Mutating a minibinder against finger millet thioredoxin

The target was thioredoxin from Eleusine coracana subsp. coracana.

Target sequence: MLRISFRASVMAAGIADEKKPAVFYYTAVWCGPCRAIAPVISKLSDMYPSIPVYKVDIDMDGLGSKLGPLKIFSVPTFHFYHKGEKASEVVGADVKKLEAAMENLHK

Starting binder sequence: ETEKEIRKKFKKDLKKLYKDFKKVVKKNRGNEDKIYAAIAKMRKKIKKLAGGNPKYMAVLHNEYVKMIKDVLSQ

Backbone model:
């Protein structure tokens, strides 16, 4: 289950909890592939309840200046954080890579 | 309206955005803050061109990403 969506300021700070893994899922309402991958993300969130998945709309007010520094350009983009560091990323709606990245983060 | 027709509709606007972004990047090599500010400014213009049309936004955002990758790889 998706836990919650946070404001851009929380996403810009990077990590809500440096000791816990986290996934930042960057999306937009106009993004067809994002809509297509949504059921997969919901399933993975339910499979790994200890890993929060933060859904971030890249068109959210105040976020525009932070996308570049975070290297977020195309959507969907997934950043996987472990111990306060970005451990990996998946760019695009790649189900197999997304599943593998969640499993690796859970370890 | 197809993606090809949309790209043609905004061809002149996209060409200007590309040229302007290239100039800023060339002038400000090594200054990441100024390059990121230019990226944010370009995206704001893309959103204005789209005018709230999600189909236009999807196409224009894709072109914007291509421009960033092309220019920053030079």
């Amino acid at each position: 289950m998706l836990r919650i969506s946070f404001r851009a300021s929380v996403m810009a700070a990077g990590i809500a909890d440096e000791k816990k893994p986290a996934v930042f899922y960057y999306t937009a309402v106009w993004c067809g592939p994002c809509r297509a991958i949504a059921p997969v993300i919901s399933k993975l969130s339910d499979m790994y309840p200890s890993i929060p998945v933060y859904k971030v709309d890249i068109d959210m007010d105040g976020l525009g200046s932070k996308l570049g520094p975070l290297k977020i350009f195309s959507v969907p983009t997934f950043h996987f954080y472990h111990k306060g560091e970005k451990a990996s990323e998946v760019v695009g709606a790649d189900v197999k890579k997304l599943e593998a990245a969640m499993e690796n983060l859970h370890k | 309206e197809t993606e090809k027709e949309i790209r043609k509709k905004f061809k002149k606007d996209l060409k200007k955005l590309y040229k302007d972004f290239k100039k800023v990047v060339k002038k400000n090599r090594g200054n990441e803050d100024k390059i990121y500010a230019a990226i944010a400014k370009m995206r704001k213009k893309i959103k204005k061109l789209a005018g709230g049309n999600p189909k236009y936004m999807a196409v224009l955002h894709n072109e914007y990403v291509k421009m960033i990758k092309d220019v920053l790889s030079q």

All structures and binding effects here are model predictions, and experiments might show something different.

Round 1 combined I39Q and R43K in helix 2 of the binder, and computed binding went down sharply. In the parent, the best design so far, I39 lay against the target's F73, while R43 rested on the target's I58 and L67 and formed a salt bridge with its D59. The variant could not be placed reliably on the target. Glutamine made a hydrophobic contact site polar and lysine shortened a charged side chain, but this round could not separate their effects.

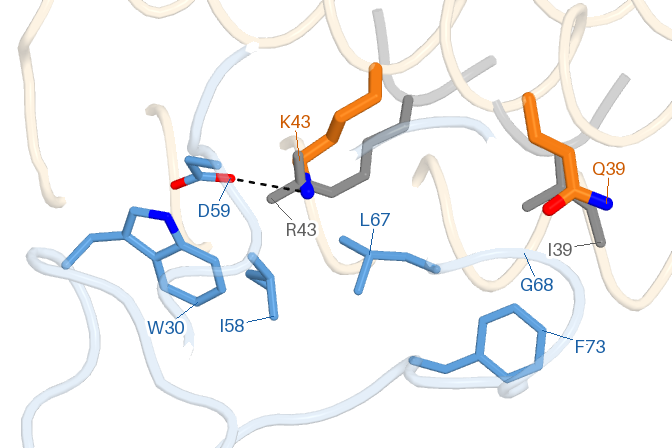
R43K and I39Q near target W30, I58, D59, L67, G68 and F73, with old side chains in gray, new ones in orange and target residues in blue. Each close-up shows one of several predicted models, with close polar atoms joined by dashes; the text goes by what most predictions agree on, which may be fewer bonds.

Round 2 tried Y36M, also in helix 2, which the calculation strongly disfavored. The tyrosine had covered the target's G68 and P69 and made a hydrogen bond to its K71. With methionine, no dependable binding mode emerged. A flexible, nonpolar chain may have suited this spot poorly, though the precise cause was unclear. The starting design remained the parent.

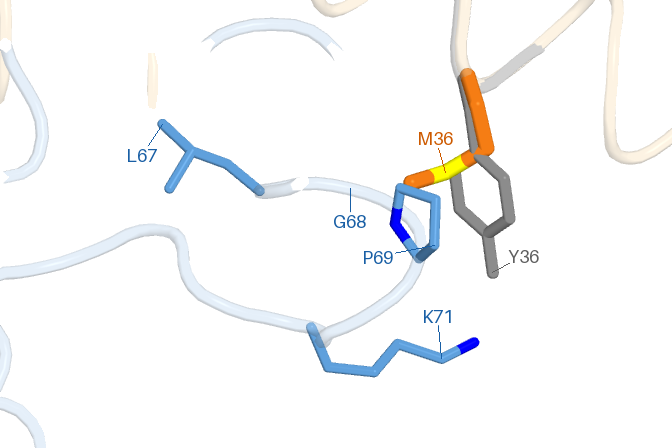
Y36M, with the variant laid onto the earlier design's pose, beside target L67, G68, P69 and K71.

In round 3, A58L and I68N, both in helix 3, were together predicted to be deleterious. Leucine leaned on the target's W30, which alanine had only grazed, and asparagine kept isoleucine's contact with the target's F73. Binder K47 gained packing and a backbone hydrogen bond with target D59, and binder Y64 met F73, while binder R43 and V65 lost target I58 and S74, respectively. Putting a polar amide against an aromatic ring may have been costly, but neither mutation was tested alone.

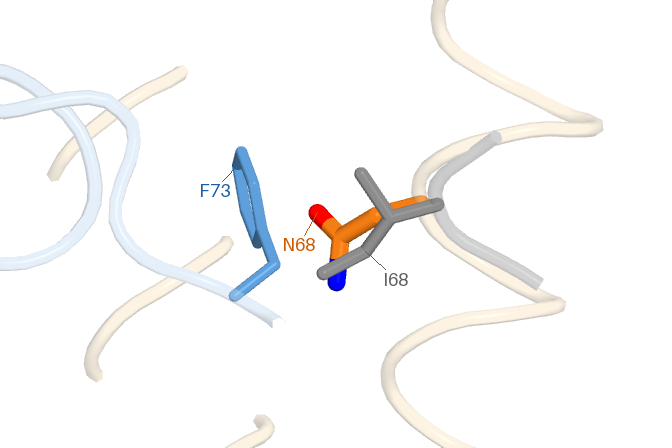
I68N next to target F73.

Round 4 paired K47A in helix 2 with A58E, and the modelled interaction got weaker. K47 had formed a salt bridge with the target's D59, whereas alanine made no lasting contact. E58 reached the target's W30 and hydrogen-bonded to the backbone of its G32. Losing the charge pair plausibly outweighed these gains, although the glutamate could have carried its own cost.

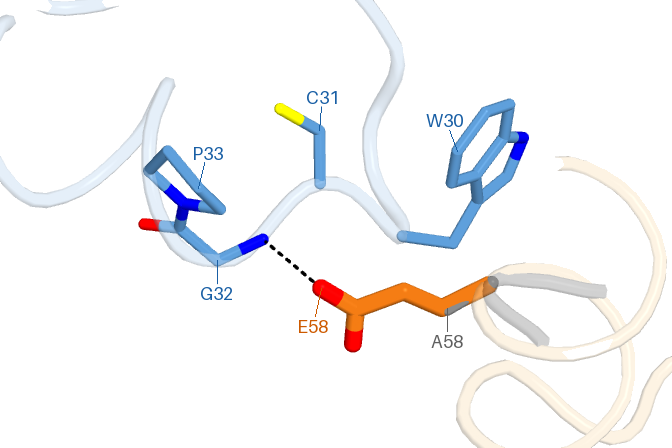
A58E with target W30, C31, G32 and P33.

Round 5 introduced Y36N together with V65Y in helix 3, and computed binding went up. N36 still lay over the target's G68 and P69, without the hydrogen bond to K71. Y65 touched the target's F73 and S74, as valine had, and binder H61 lost its hydrogen bond to the F73 backbone. The design thus improved despite giving up hydrogen bonds. A broader aromatic surface against F73 was one possible reason, but the credit belonged to the pair. This variant became the parent.

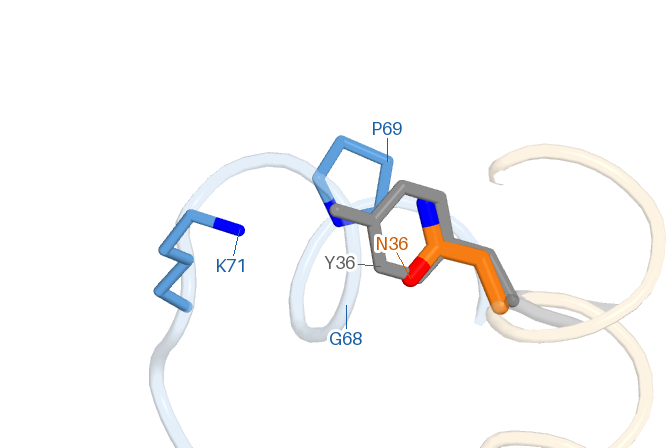
Y36N beside target G68, P69 and K71.

Round 6 tested I39Y, which was predicted to be beneficial. Isoleucine had touched only the target's F73, while tyrosine kept that contact and extended to the target's G68. Glycine leaves the backbone exposed, so a long, flat side chain with a polar tip probably fitted well across this surface. The mutation was carried forward, giving a parent with N36, Y39 and Y65.

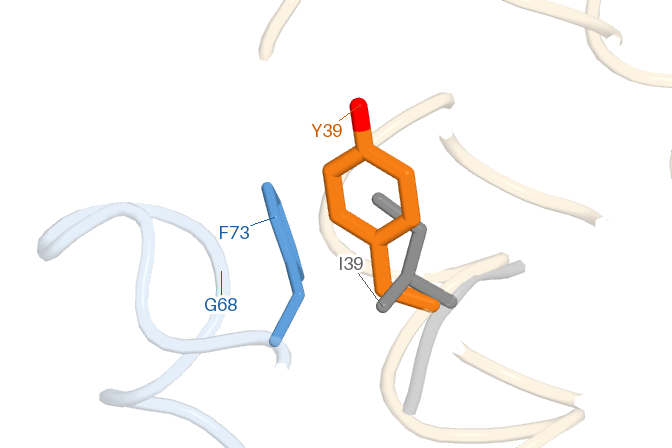
I39Y with target G68 and F73.

With K47L in round 7, the modelled interaction got much weaker. Leucine could not replace the lysine's salt bridge to the target's D59, and the complex no longer had a well-defined arrangement. As in round 4, the likely lesson was that this exposed carboxylate preferred a positive partner. The parent was kept.

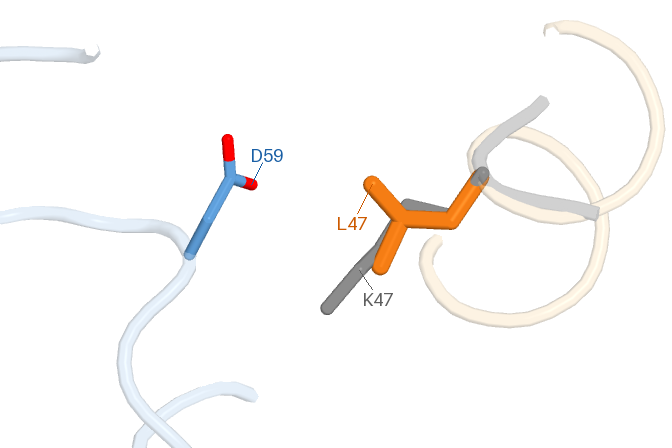
K47L near target D59.

Round 8 brought together A40F in helix 2 and Y65M, a combination heavily disfavored by the calculation. A40 had just brushed the target's G64, and Y65 had rested against its F73 and S74. The variant's position on the target was uncertain. Phenylalanine might have been too large for the space by G64, or methionine a poor substitute for the ring, or both.

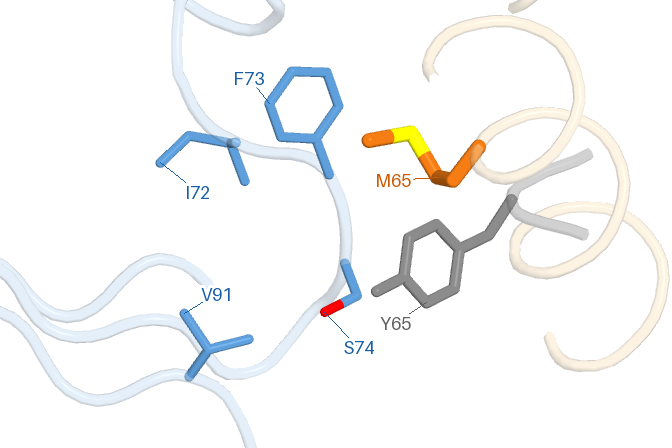
Y65M among target I72, F73, S74 and V91.

In round 9, Y39F made computed binding go down. Phenylalanine touched the same target residues as tyrosine, G68 and F73, so the contacts did not explain the drop. Since the two side chains differ only by a hydroxyl, that group appeared to matter, perhaps through its reach or polarity, although no hydrogen bond was identified for it in the parent. Y39 stayed.

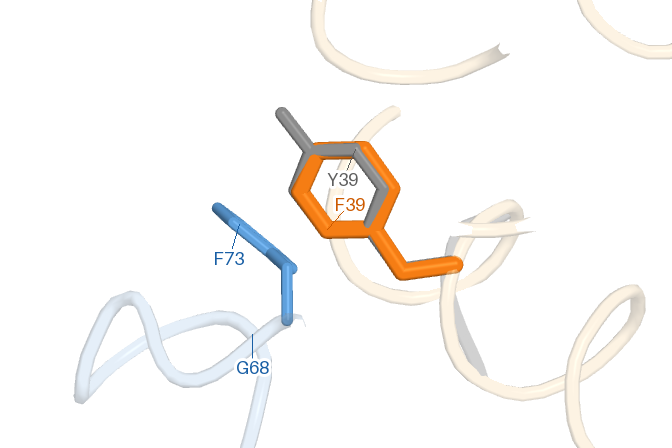
Y39F with target G68 and F73.

Round 10 made A58G, and the mutation was predicted to be strongly deleterious. Glycine, like alanine, only skimmed the target's W30. Contacts even appeared elsewhere: binder Y39 reached target L67 and hydrogen-bonded to the backbone of I72, and binder R43 hydrogen-bonded to the backbone of target I58. These did not account for the result. Glycine tends to destabilize helices, so the cost may have lain within helix 3 itself.

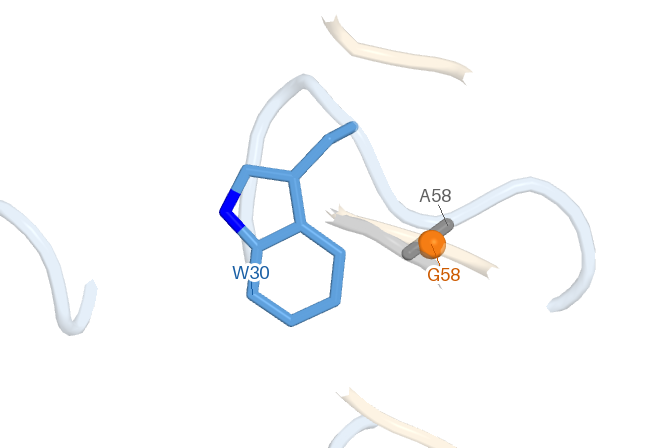
A58G next to target W30.

Round 11 tested N36D, and computed binding fell steeply. Aspartate sat over the target's G68 and P69 just as asparagine had, leaving no change in contacts to blame. The two are nearly the same shape, which pointed to the charge. A carboxylate is costly to strip of water and may have been poorly tolerated against this uncharged patch, even with the target's K71 nearby.

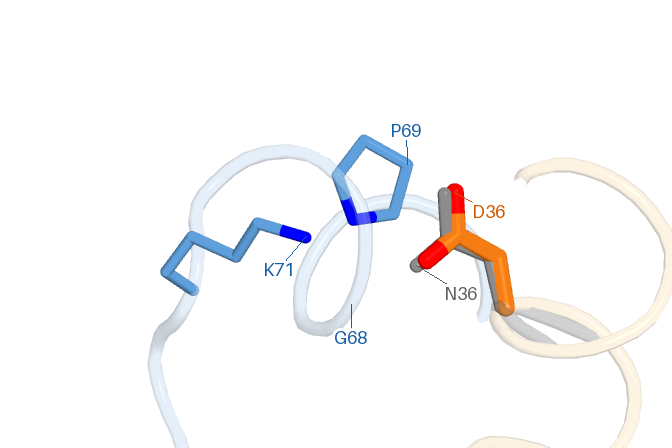
N36D beside target G68, P69 and K71.

The pair Y39I and Y65F in round 12 was disfavored by the calculation. Returning to isoleucine preserved the contact with the target's F73 but gave up its G68, while F65 maintained tyrosine's contacts with F73 and S74. Undoing the gain of round 6 could have been enough to explain the outcome, so the value of the Y65 hydroxyl remained unknown.

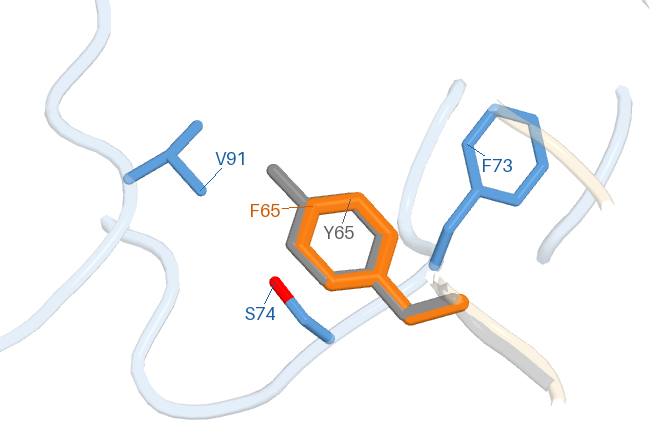
Y65F with target F73, S74 and V91.

Round 13 combined K47R with I68P, and the modelled interaction became far weaker. The parent's K47 had paired with target D59 and its I68 had lain against target F73, but the variant yielded no trustworthy placement. Arginine retains the positive charge, whereas proline breaks a helix's backbone hydrogen bonding. Proline was therefore the likelier cause, and the round gave no separate verdict on arginine.

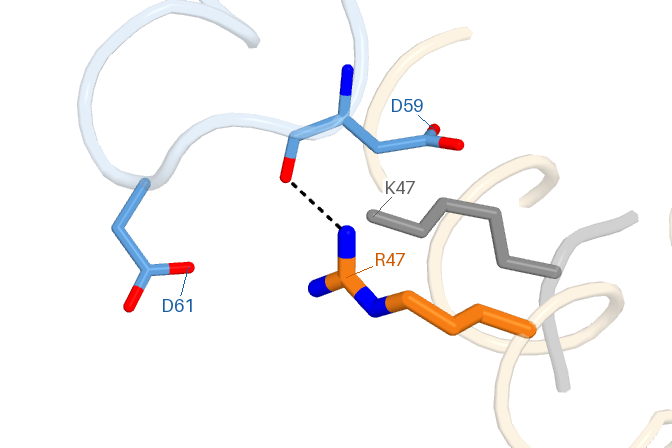
K47R near target D59 and D61.

In round 14, H61Y in helix 3 was predicted to be highly deleterious. Histidine had rested on the target's W30. Tyrosine touched both W30 and the target's I58, but binder R43 lost its own contact with I58. The larger ring may have crowded the arginine, so that a new contact came at the expense of a more useful one. H61 was retained.

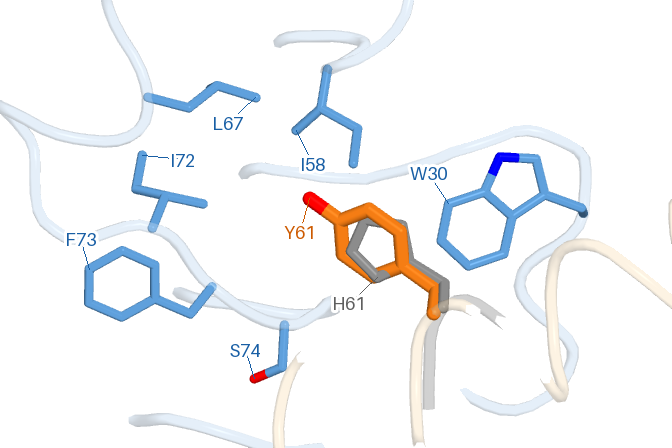
H61Y among target W30, I58, L67, I72, F73 and S74.

Round 15 joined N36V to K47G, and computed binding went down by a wide margin. N36 had covered the target's G68 and P69, and K47 had bridged to its D59. How the variant would sit was unresolved. Glycine removed the charge, and both new residues are relatively poor helix formers, so either the interface or helix 2 could have suffered.

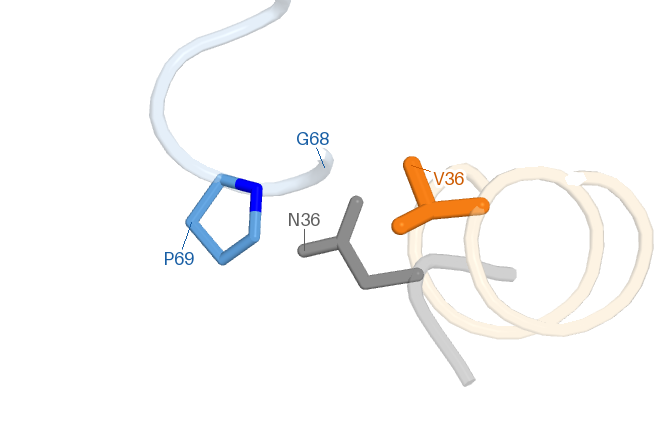
N36V beside target G68 and P69.

Round 16 revisited Y39F, this time with A58E, and the modelled interaction weakened. F39 kept the contacts with target G68 and F73. E58 again went beyond alanine's light touch on target W30, settling against it and hydrogen-bonding to the G32 backbone. Y39F had already been unfavorable alone, and the glutamate's added contacts did not restore the design to the parent's level.

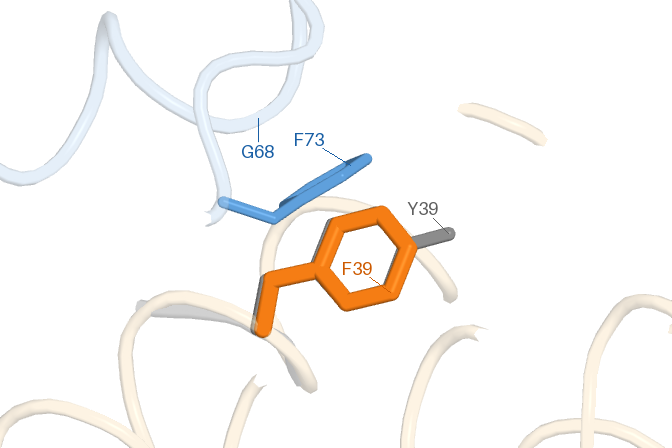
Y39F with target G68 and F73.

R43A, in round 17, was strongly disfavored by the calculation. Arginine had done double duty, lying along the target's hydrophobic I58 and L67 while pairing with its D59. Alanine was too short for either role and had no charge, which probably explained why no convincing complex was found.

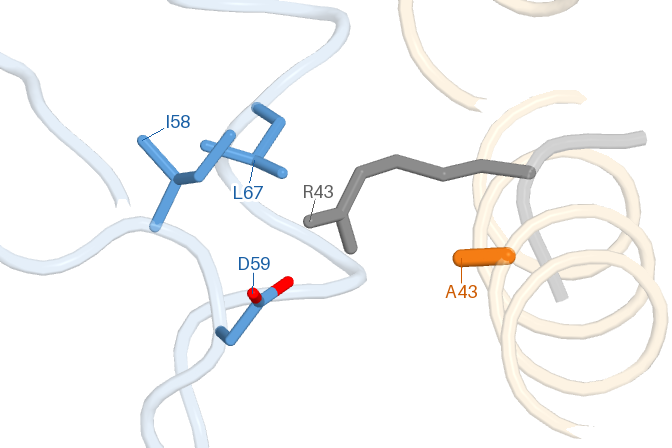
R43A near target I58, D59 and L67.

Round 18 tested R43K alone, and computed binding again dropped sharply. Although lysine kept the charge, the variant had no reliable binding mode. Together with round 17, this suggested that arginine's length and flat guanidinium group were needed to engage target I58, L67 and D59 at once. It also suggested that R43K could have sufficed for the loss in round 1.

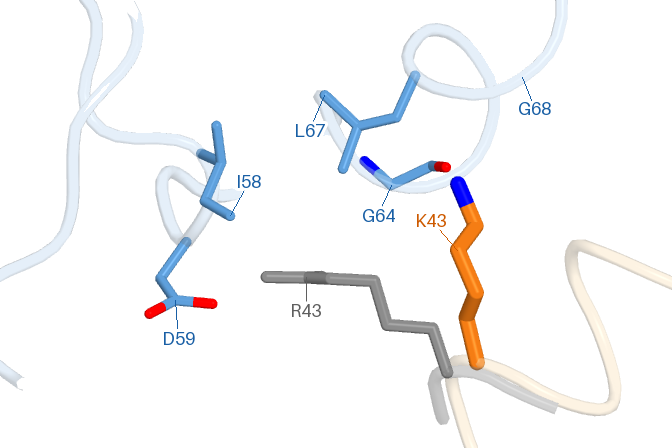
R43K, with the variant laid onto the earlier design's pose, near target I58, D59, G64, L67 and G68.

In round 19, K47W and Y65W were jointly predicted to be very deleterious. The lysine had paired with target D59 and the tyrosine had lain against target F73 and S74, but the variant could not be positioned with any certainty. Loss of the salt bridge was a plausible cause, as with the other uncharged replacements of K47. Tryptophan at 65 may also have been too bulky, but it was not tested alone.

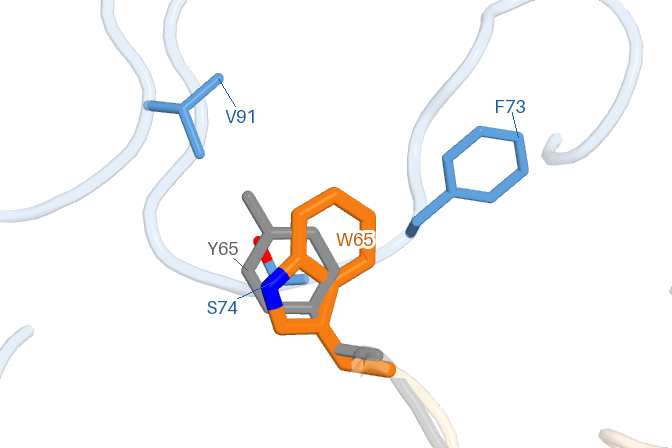
Y65W with target F73, S74 and V91.

The best design overall was the one from round 6, carrying Y36N, I39Y and V65Y. Its computed binding was far better than that of the starting design, and its interface was predicted with confidence.

Final binder sequence: ETEKEIRKKFKKDLKKLYKDFKKVVKKNRGNEDKINAAYAKMRKKIKKLAGGNPKYMAVLHNEYYKMIKDVLSQ

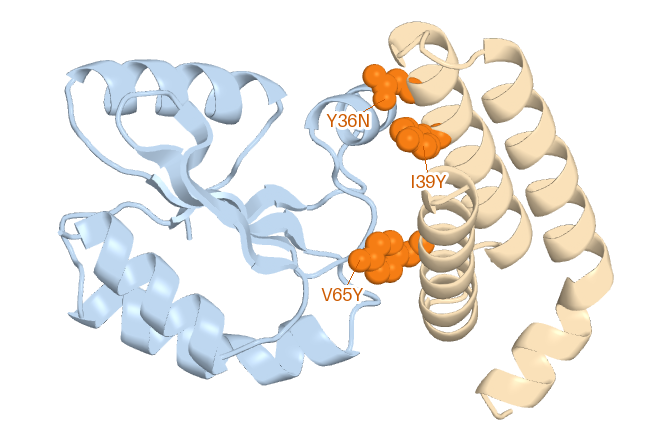
The whole final complex, with the target in pale blue, the binder in pale orange and the side chains that differ from the start as orange spheres.

For this target, the predictions favored positive charge facing the loop residue D59, supplied by binder R43 and K47. Position 43 called specifically for arginine, which also covered target I58 and L67. The target's F73, in another loop, was best served by a cluster of aromatic and hydrophobic binder residues: Y39, Y64, Y65 and I68. Tyrosine at 39 also reached target G68 and outperformed both isoleucine and phenylalanine. Over the target's helical G68 and P69, neutral, polar N36 was preferred, though it and Y65 were only shown to help as a pair. Binder P54, M57 and H61 completed the interface against the target's W30.

The predictions argued against replacing R43, removing the charge at 47, placing aspartate or methionine at 36, enlarging H61 to tyrosine, and putting glycine at 58. Proline at 68 and phenylalanine at 40 were also suspect, though each was seen only alongside another mutation. Added contacts alone were a poor guide, since several variants that gained them had weaker computed binding.